The target is a type II toxin-antitoxin system RelE/ParE family toxin: MAWHVELIPDAEAELLSLPPDMCARFLHIAEMLAEFGPQRVGMPHVRPLEGKLWEIRMTGWDGIARAIYVTRTGQRLVVLHVFVKKTQKTPRRAIETAVARMKED

The starting binder is a nanobody, numbered sequentially along its chain: QVQLQESGGGLVQPGGSLRLSCAASGFTFSKYDMYWVRQAPEKGLEWVSTILPDGSETYYKDSVKGRFTVSRDNAKNTLYLQMNSLKPEDAAQYYCAAANIIRGRLQAYRGQGTQVTVSS

Every structure and every effect on binding described here is a computed prediction, not a measurement.

## Ala108Ser

Ala108Ser in the binder gives a variant predicted to bind better than the starting design. Position 108 lies in the CDR3 loop, where alanine rests against Glu31 on a target helix. Serine keeps that contact, while the binder's Tyr59 loses touch with the target's Pro20. A small polar side chain may suit the acidic neighbor better, although no new hydrogen bond appears. The swap is carried forward.

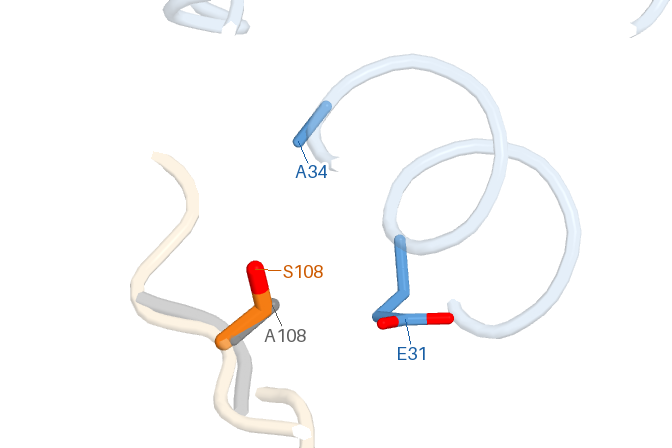
Ala108Ser beside the target's Glu31 and Ala34, with the old side chain in gray, the new one in orange and target residues in blue. In every panel, a dashed line is a polar contact in that particular model; the discussion ignores those that don't recur across predictions.

## Gly104Tyr

Gly104Tyr, compared with the best design so far, is predicted to reduce affinity sharply. This CDR3 glycine uses its backbone to hydrogen-bond with the target's Glu12 and with the backbone of Leu7, in a target strand. Tyrosine keeps the Leu7 bond and leans on Pro9 and Glu12, but the hydrogen bond to Glu12 disappears. The large ring may fit awkwardly here, and a new salt bridge from the binder's Arg110 to the target's Glu35 does not rescue the variant. Glycine stays.

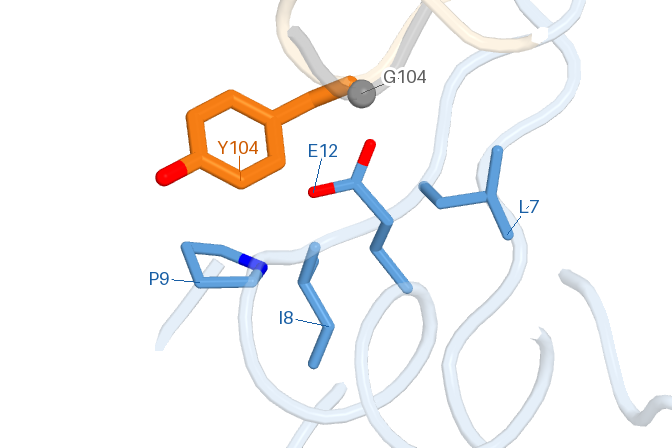
Gly104Tyr with the target's Leu7, Ile8, Pro9 and Glu12.

## Thr50Phe

The next swap is Thr50Phe, in CDR2, and the predicted outcome is a steep decline in binding. Threonine only grazes Ala24 and His28 on the target helix, whereas phenylalanine presses against both and against Arg25. Elsewhere, the binder's Tyr59 loses the target's Ala24, and Arg110 again pairs with the target's Glu35. The ring may be crowding the helix, so added contact need not mean a better fit. Threonine is kept.

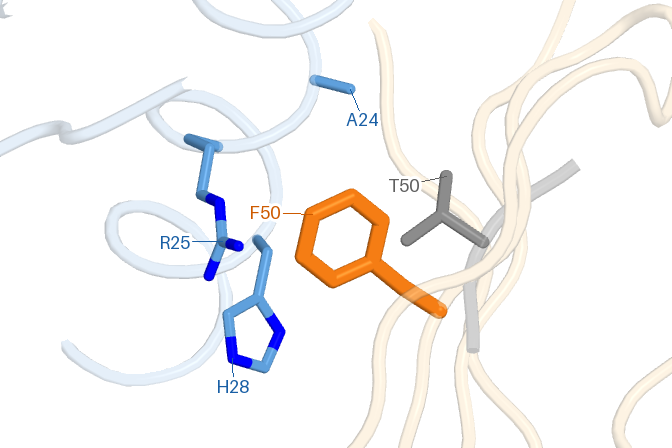
Thr50Phe with the target's Ala24, Arg25 and His28.

## Glu57Gly and Thr58Ser

Glu57Gly and Thr58Ser together make a binder expected to outperform the best design so far. Of these CDR2 residues, Glu57 just brushes the target's Pro20 and Thr58 has no lasting contact. Neither replacement holds on to the target. Farther off, the binder's Leu52 gains contact with the target's Pro20 and its Lys65 with Trp61, while its Leu45 leaves Met32. Smaller side chains may let the loop settle differently, but neither swap can be credited alone. Both are carried forward.

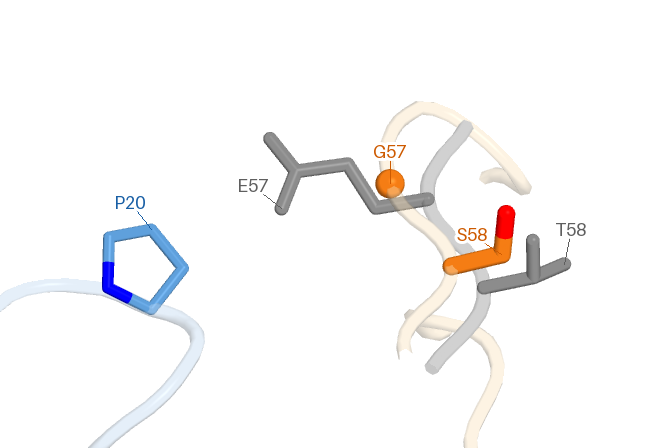
Glu57Gly and Thr58Ser with the target's Pro20.

## Tyr35Asn and Leu106Trp

Tyr35Asn with Leu106Trp is predicted to weaken binding greatly. In the best design so far, CDR1's Tyr35 lies against the target's His28 and Glu31 and hydrogen-bonds to the latter. CDR3's Leu106 pairs its backbone with the target's Val5 and nestles against Val5 and Ala30. The variant cannot be placed reliably on the target, so its contacts are unknown. Losing the tyrosine ring, adding bulk at 106, or both could be responsible. Neither swap is kept.

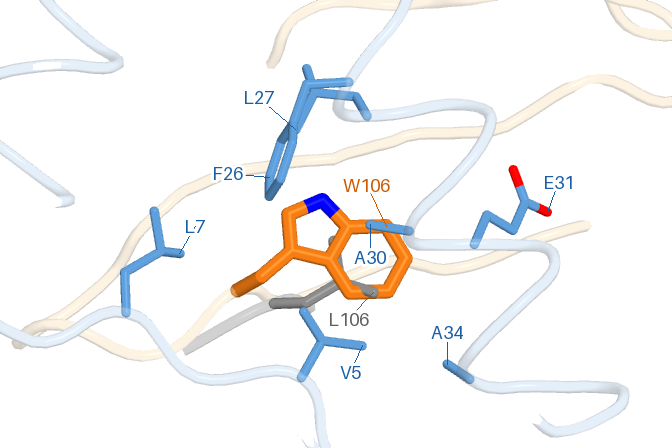
Leu106Trp with target residues including Val5, Leu27 and Ala30.

## Ile101Phe and Arg103Tyr

Two swaps are made in CDR3, Ile101Phe and Arg103Tyr, and modelled binding falls far below that of the best design so far. Ile101 sits among the target's Leu7, Glu12 and Leu27, while Arg103 only skims Glu12. No dependable arrangement emerges for the variant. A rigid ring may fit between the leucines less well than isoleucine does, but the tyrosine could also be at fault. Both swaps are dropped.

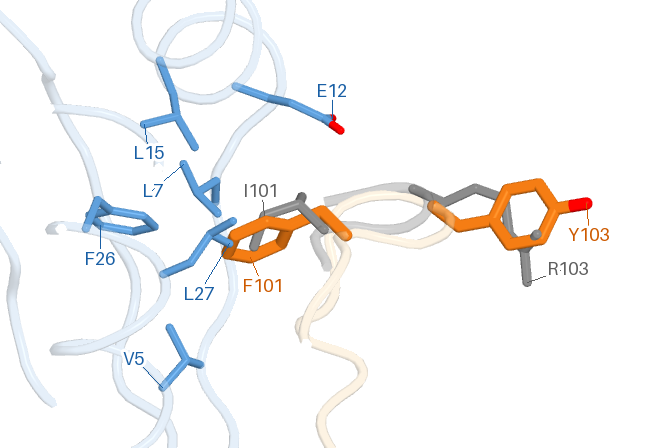
Ile101Phe and Arg103Tyr with target residues including Leu7, Glu12 and Leu27.

## Ile101Tyr and Arg105Asn

Ile101Tyr and Arg105Asn yield a much poorer predicted binder than the best design so far. They replace isoleucine's greasy contact with the target's Leu7 and Leu27, along with an arginine that lightly touches the target's Val5 and Glu6. Where the variant would sit is uncertain. This again hints that rings do not suit position 101, though the second swap prevents a firm conclusion. The variant is set aside.

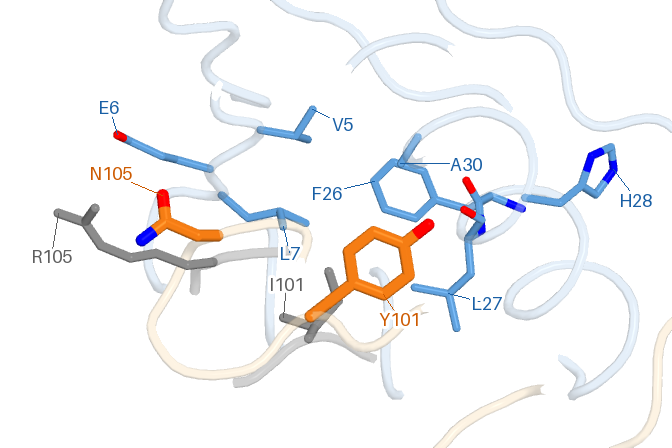
Ile101Tyr and Arg105Asn laid onto the earlier design's pose, with target residues including Val5, Glu6, Leu7 and Leu27.

## Leu106Tyr

Leu106Tyr, compared with the best design so far, is predicted to cut affinity severely. Leucine touches both Val5 on the target's strand and Ala30 on its helix, and with tyrosine no convincing complex forms. Because this swap comes alone, the loss belongs to position 106. The nonpolar spot between strand and helix probably accommodates leucine better than a longer ring with a polar tip. Leucine stays.

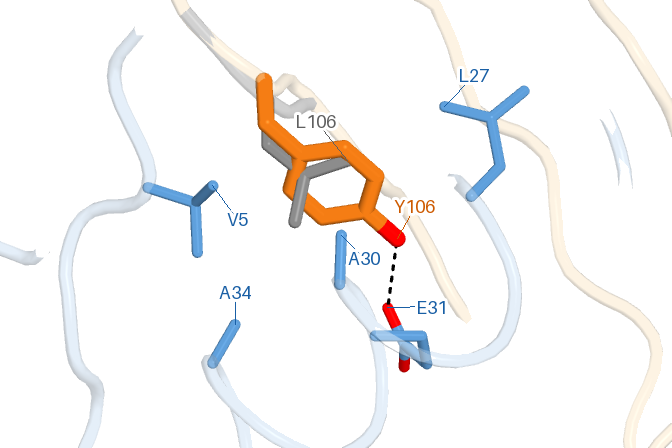
Leu106Tyr with the target's Val5, Leu27, Ala30, Glu31 and Ala34.

## Ala99Phe

The binder receives Ala99Phe in CDR3, and the computed outcome is a large improvement in binding. Alanine reaches only the target's Leu27. Phenylalanine also reaches Leu16 and Cys23, apparently covering a hydrophobic patch too wide for a methyl group.

The whole binder shifts as well. Its Tyr35 gives up the target's His28 and the hydrogen bond to Glu31, moving onto Ala24 and Leu27. The binder's Leu45 now meets His28, and its Asp33 leaves Leu27. This rearrangement may contribute to the gain. The variant becomes the best design so far.

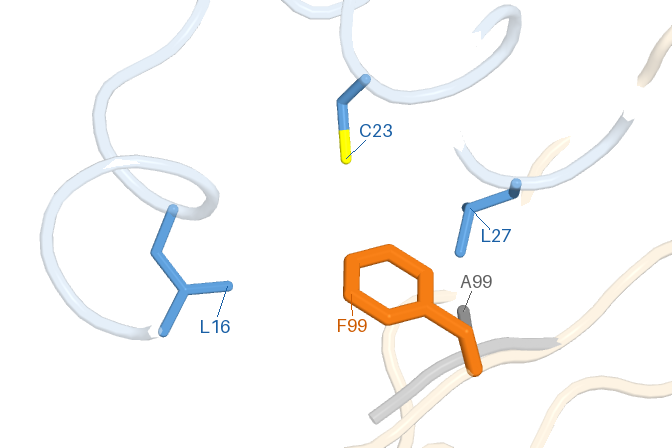
Ala99Phe with the target's Leu16, Cys23 and Leu27, the old binder laid onto the new pose.

## Gly104His

Gly104His gives a binder predicted to be on par with the best design so far. Histidine preserves glycine's backbone hydrogen bond to the target's Leu7 and adds contact with Pro9. The position can evidently take a side chain, but the added contact brings no clear benefit, and glycine is retained.

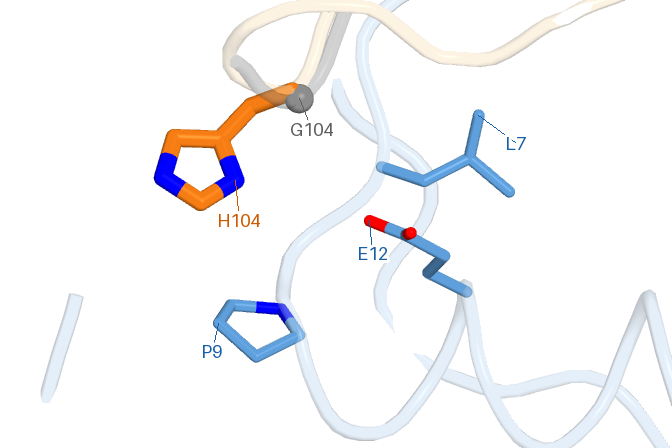
Gly104His with the target's Leu7, Pro9 and Glu12.

## Phe99Leu

Phe99Leu is predicted to lower affinity drastically relative to the best design so far. Phenylalanine spans the target's Leu16, Cys23 and Leu27, while the leucine variant has no well-defined position on the target. With both alanine and leucine falling short, being hydrophobic seems insufficient, and the ring's reach or flat shape probably matters. Phe99 stays.

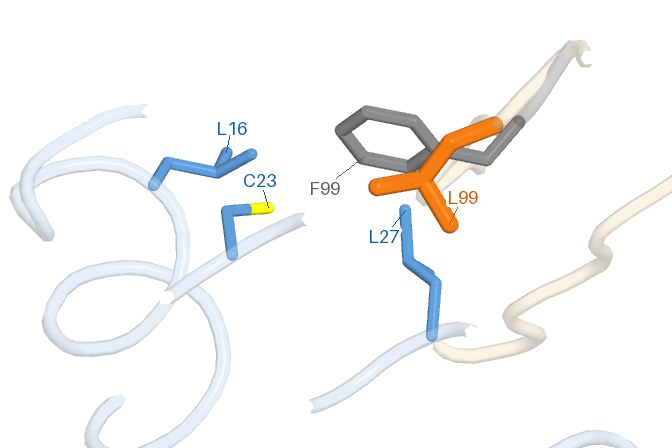
Phe99Leu laid onto the earlier design's pose, with the target's Leu16, Cys23 and Leu27.

## Gly104Leu

The swap this time is Gly104Leu, and the expected result is a large decline in binding. Like histidine, leucine keeps the backbone bond to the target's Leu7 and adds contact with Pro9. These contacts do not explain why histidine is tolerated and leucine is not. The design keeps its glycine.

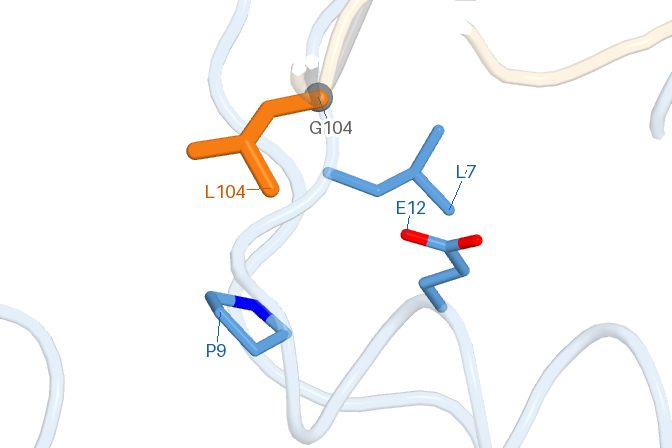
Gly104Leu with the target's Leu7, Pro9 and Glu12.

## Arg105Asp

Arg105Asp makes a poorer predicted binder than the best design so far. In the current arrangement, Arg105 lies along the target strand, resting on His4 and forming a salt bridge with Glu6. Aspartate loses both interactions and only grazes Val5 and Glu6. A short acidic side chain is plausibly a poor partner for glutamate, and the swap is not kept.

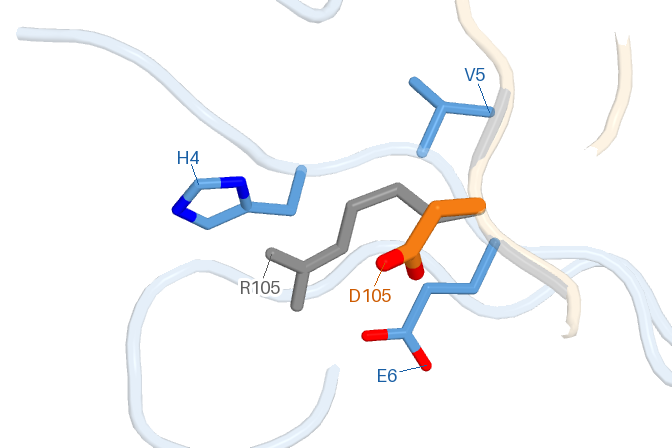
Arg105Asp with the target's His4, Val5 and Glu6.

## Arg105Gln

Arg105Gln, compared with the best design so far, is predicted to reduce affinity greatly. Glutamine still lies against the target's Glu6, but it cannot form arginine's salt bridge and it loses His4. Those losses probably matter, although they leave unexplained why neutral glutamine suffers a larger drop than acidic aspartate. Arginine remains.

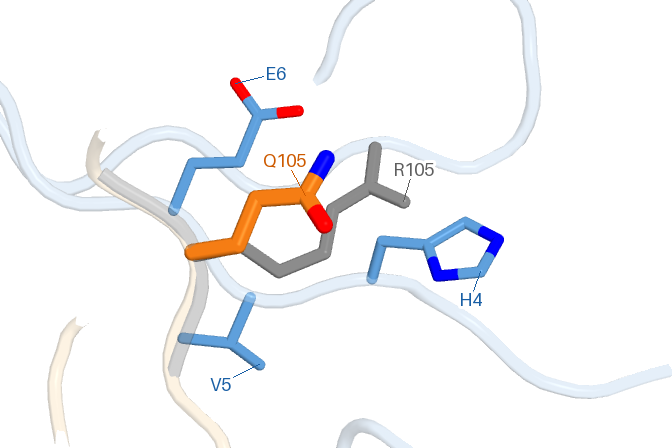
Arg105Gln with the target's His4, Val5 and Glu6.

## Leu106Val and Ser108Lys

Leu106Val and Ser108Lys are made together, and predicted binding declines steeply. In the best design so far, Leu106 bonds to the backbone of the target's Val5 and touches Val5 and Leu27, while Ser108 now hydrogen-bonds to the target's Glu31. The variant's placement is too uncertain to read contacts from. Valine may be too short, or lysine too long despite a charge that complements Glu31. Neither is carried forward.

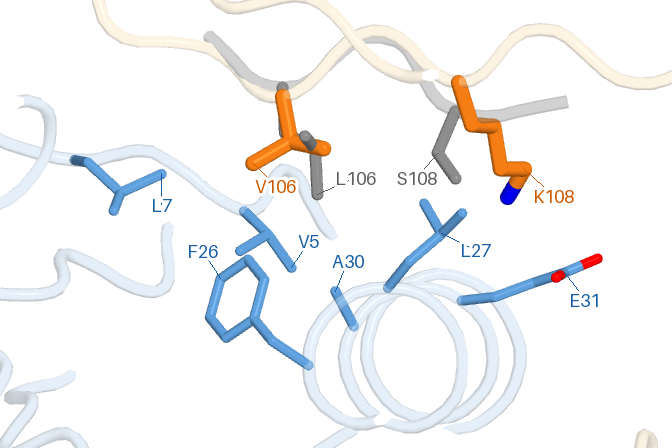
Leu106Val and Ser108Lys with target residues including Val5, Leu27 and Glu31.

## Ser108Ala

Ser108Ala restores the starting residue, and the binder is expected to be about level with the best design so far. Serine's hydrogen bond to the target's Glu31 goes, and alanine makes no persistent contact. That bond seems to add little in the shifted arrangement, which suggests that an early swap's value can change as the design around it changes. Serine is retained.

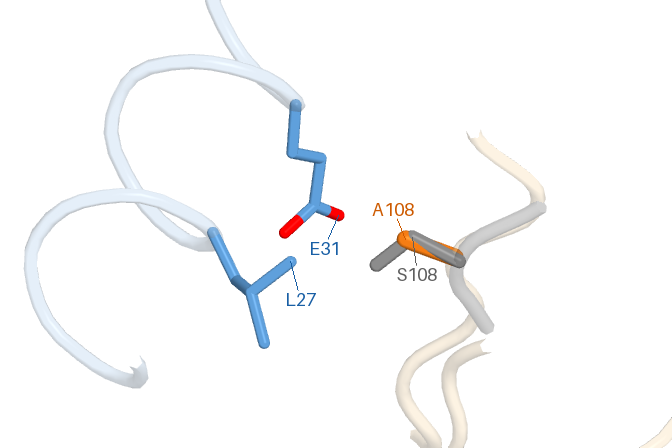
Ser108Ala with the target's Leu27 and Glu31.

## Arg105Asn

Arg105Asn on its own is predicted to leave affinity far below that of the best design so far. Arginine engages the target's His4 and Glu6, whereas the asparagine variant finds no reliable placement. Short and neutral, asparagine presumably lacks both the reach and the charge to stand in. This also means the earlier loss with Ile101Tyr and Arg105Asn cannot be pinned on the tyrosine. Arginine stays.

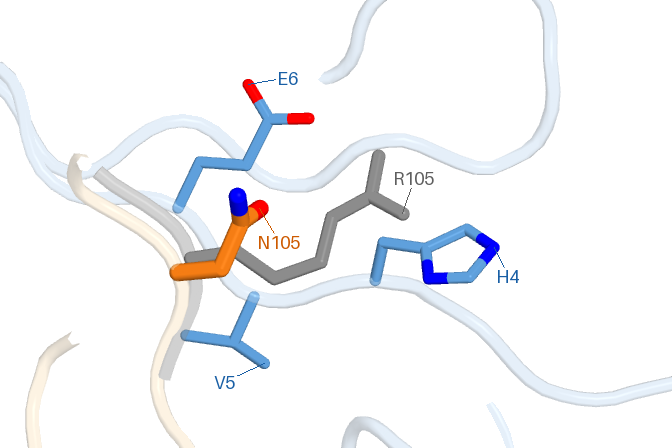
Arg105Asn with the target's His4, Val5 and Glu6.

## The resulting design

The best design overall carries Glu57Gly, Thr58Ser, Ala99Phe and Ala108Ser. It is predicted to bind far better than the starting nanobody, and its interface is modelled with confidence.

Its sequence is: QVQLQESGGGLVQPGGSLRLSCAASGFTFSKYDMYWVRQAPEKGLEWVSTILPDGSGSYYKDSVKGRFTVSRDNAKNTLYLQMNSLKPEDAAQYYCAAFNIIRGRLQSYRGQGTQVTVSS

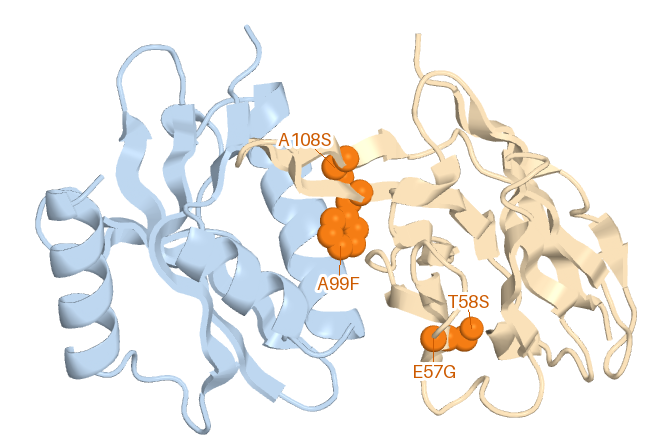
The whole final complex, with the target in pale blue, the binder in pale orange and the side chains that differ from the start as orange spheres.

## What this target wants

The predictions favor a binder whose CDR3 grips both the target's helices and its neighboring strand. On the helices, they favor phenylalanine at binder position 99, covering the target's Leu16, Cys23 and Leu27. The binder's Tyr35, Leu45, Trp47 and Tyr59 extend that contact across the target's Pro20 to His28, and its Arg110 forms a salt bridge with the target's Glu31.

Along the strand, binder positions 104 and 106 make backbone hydrogen bonds to the target's Leu7 and Val5. The predictions favor glycine at 104, with histidine tolerated, and leucine at 106. Between them they favor a long, positive arginine at 105, facing the target's Glu6. Isoleucine at 101 looks worth keeping, and Gly57 with Ser58 helps, though these positions are tested only in paired swaps. Either serine or alanine serves at 108.

The predictions argue against phenylalanine at 50, alanine or leucine at 99, tyrosine or leucine at 104, aspartate, glutamine or asparagine at 105, and tyrosine at 106. Of the aromatic rings introduced, only the one over the hydrophobic patch facing position 99 improves predicted binding.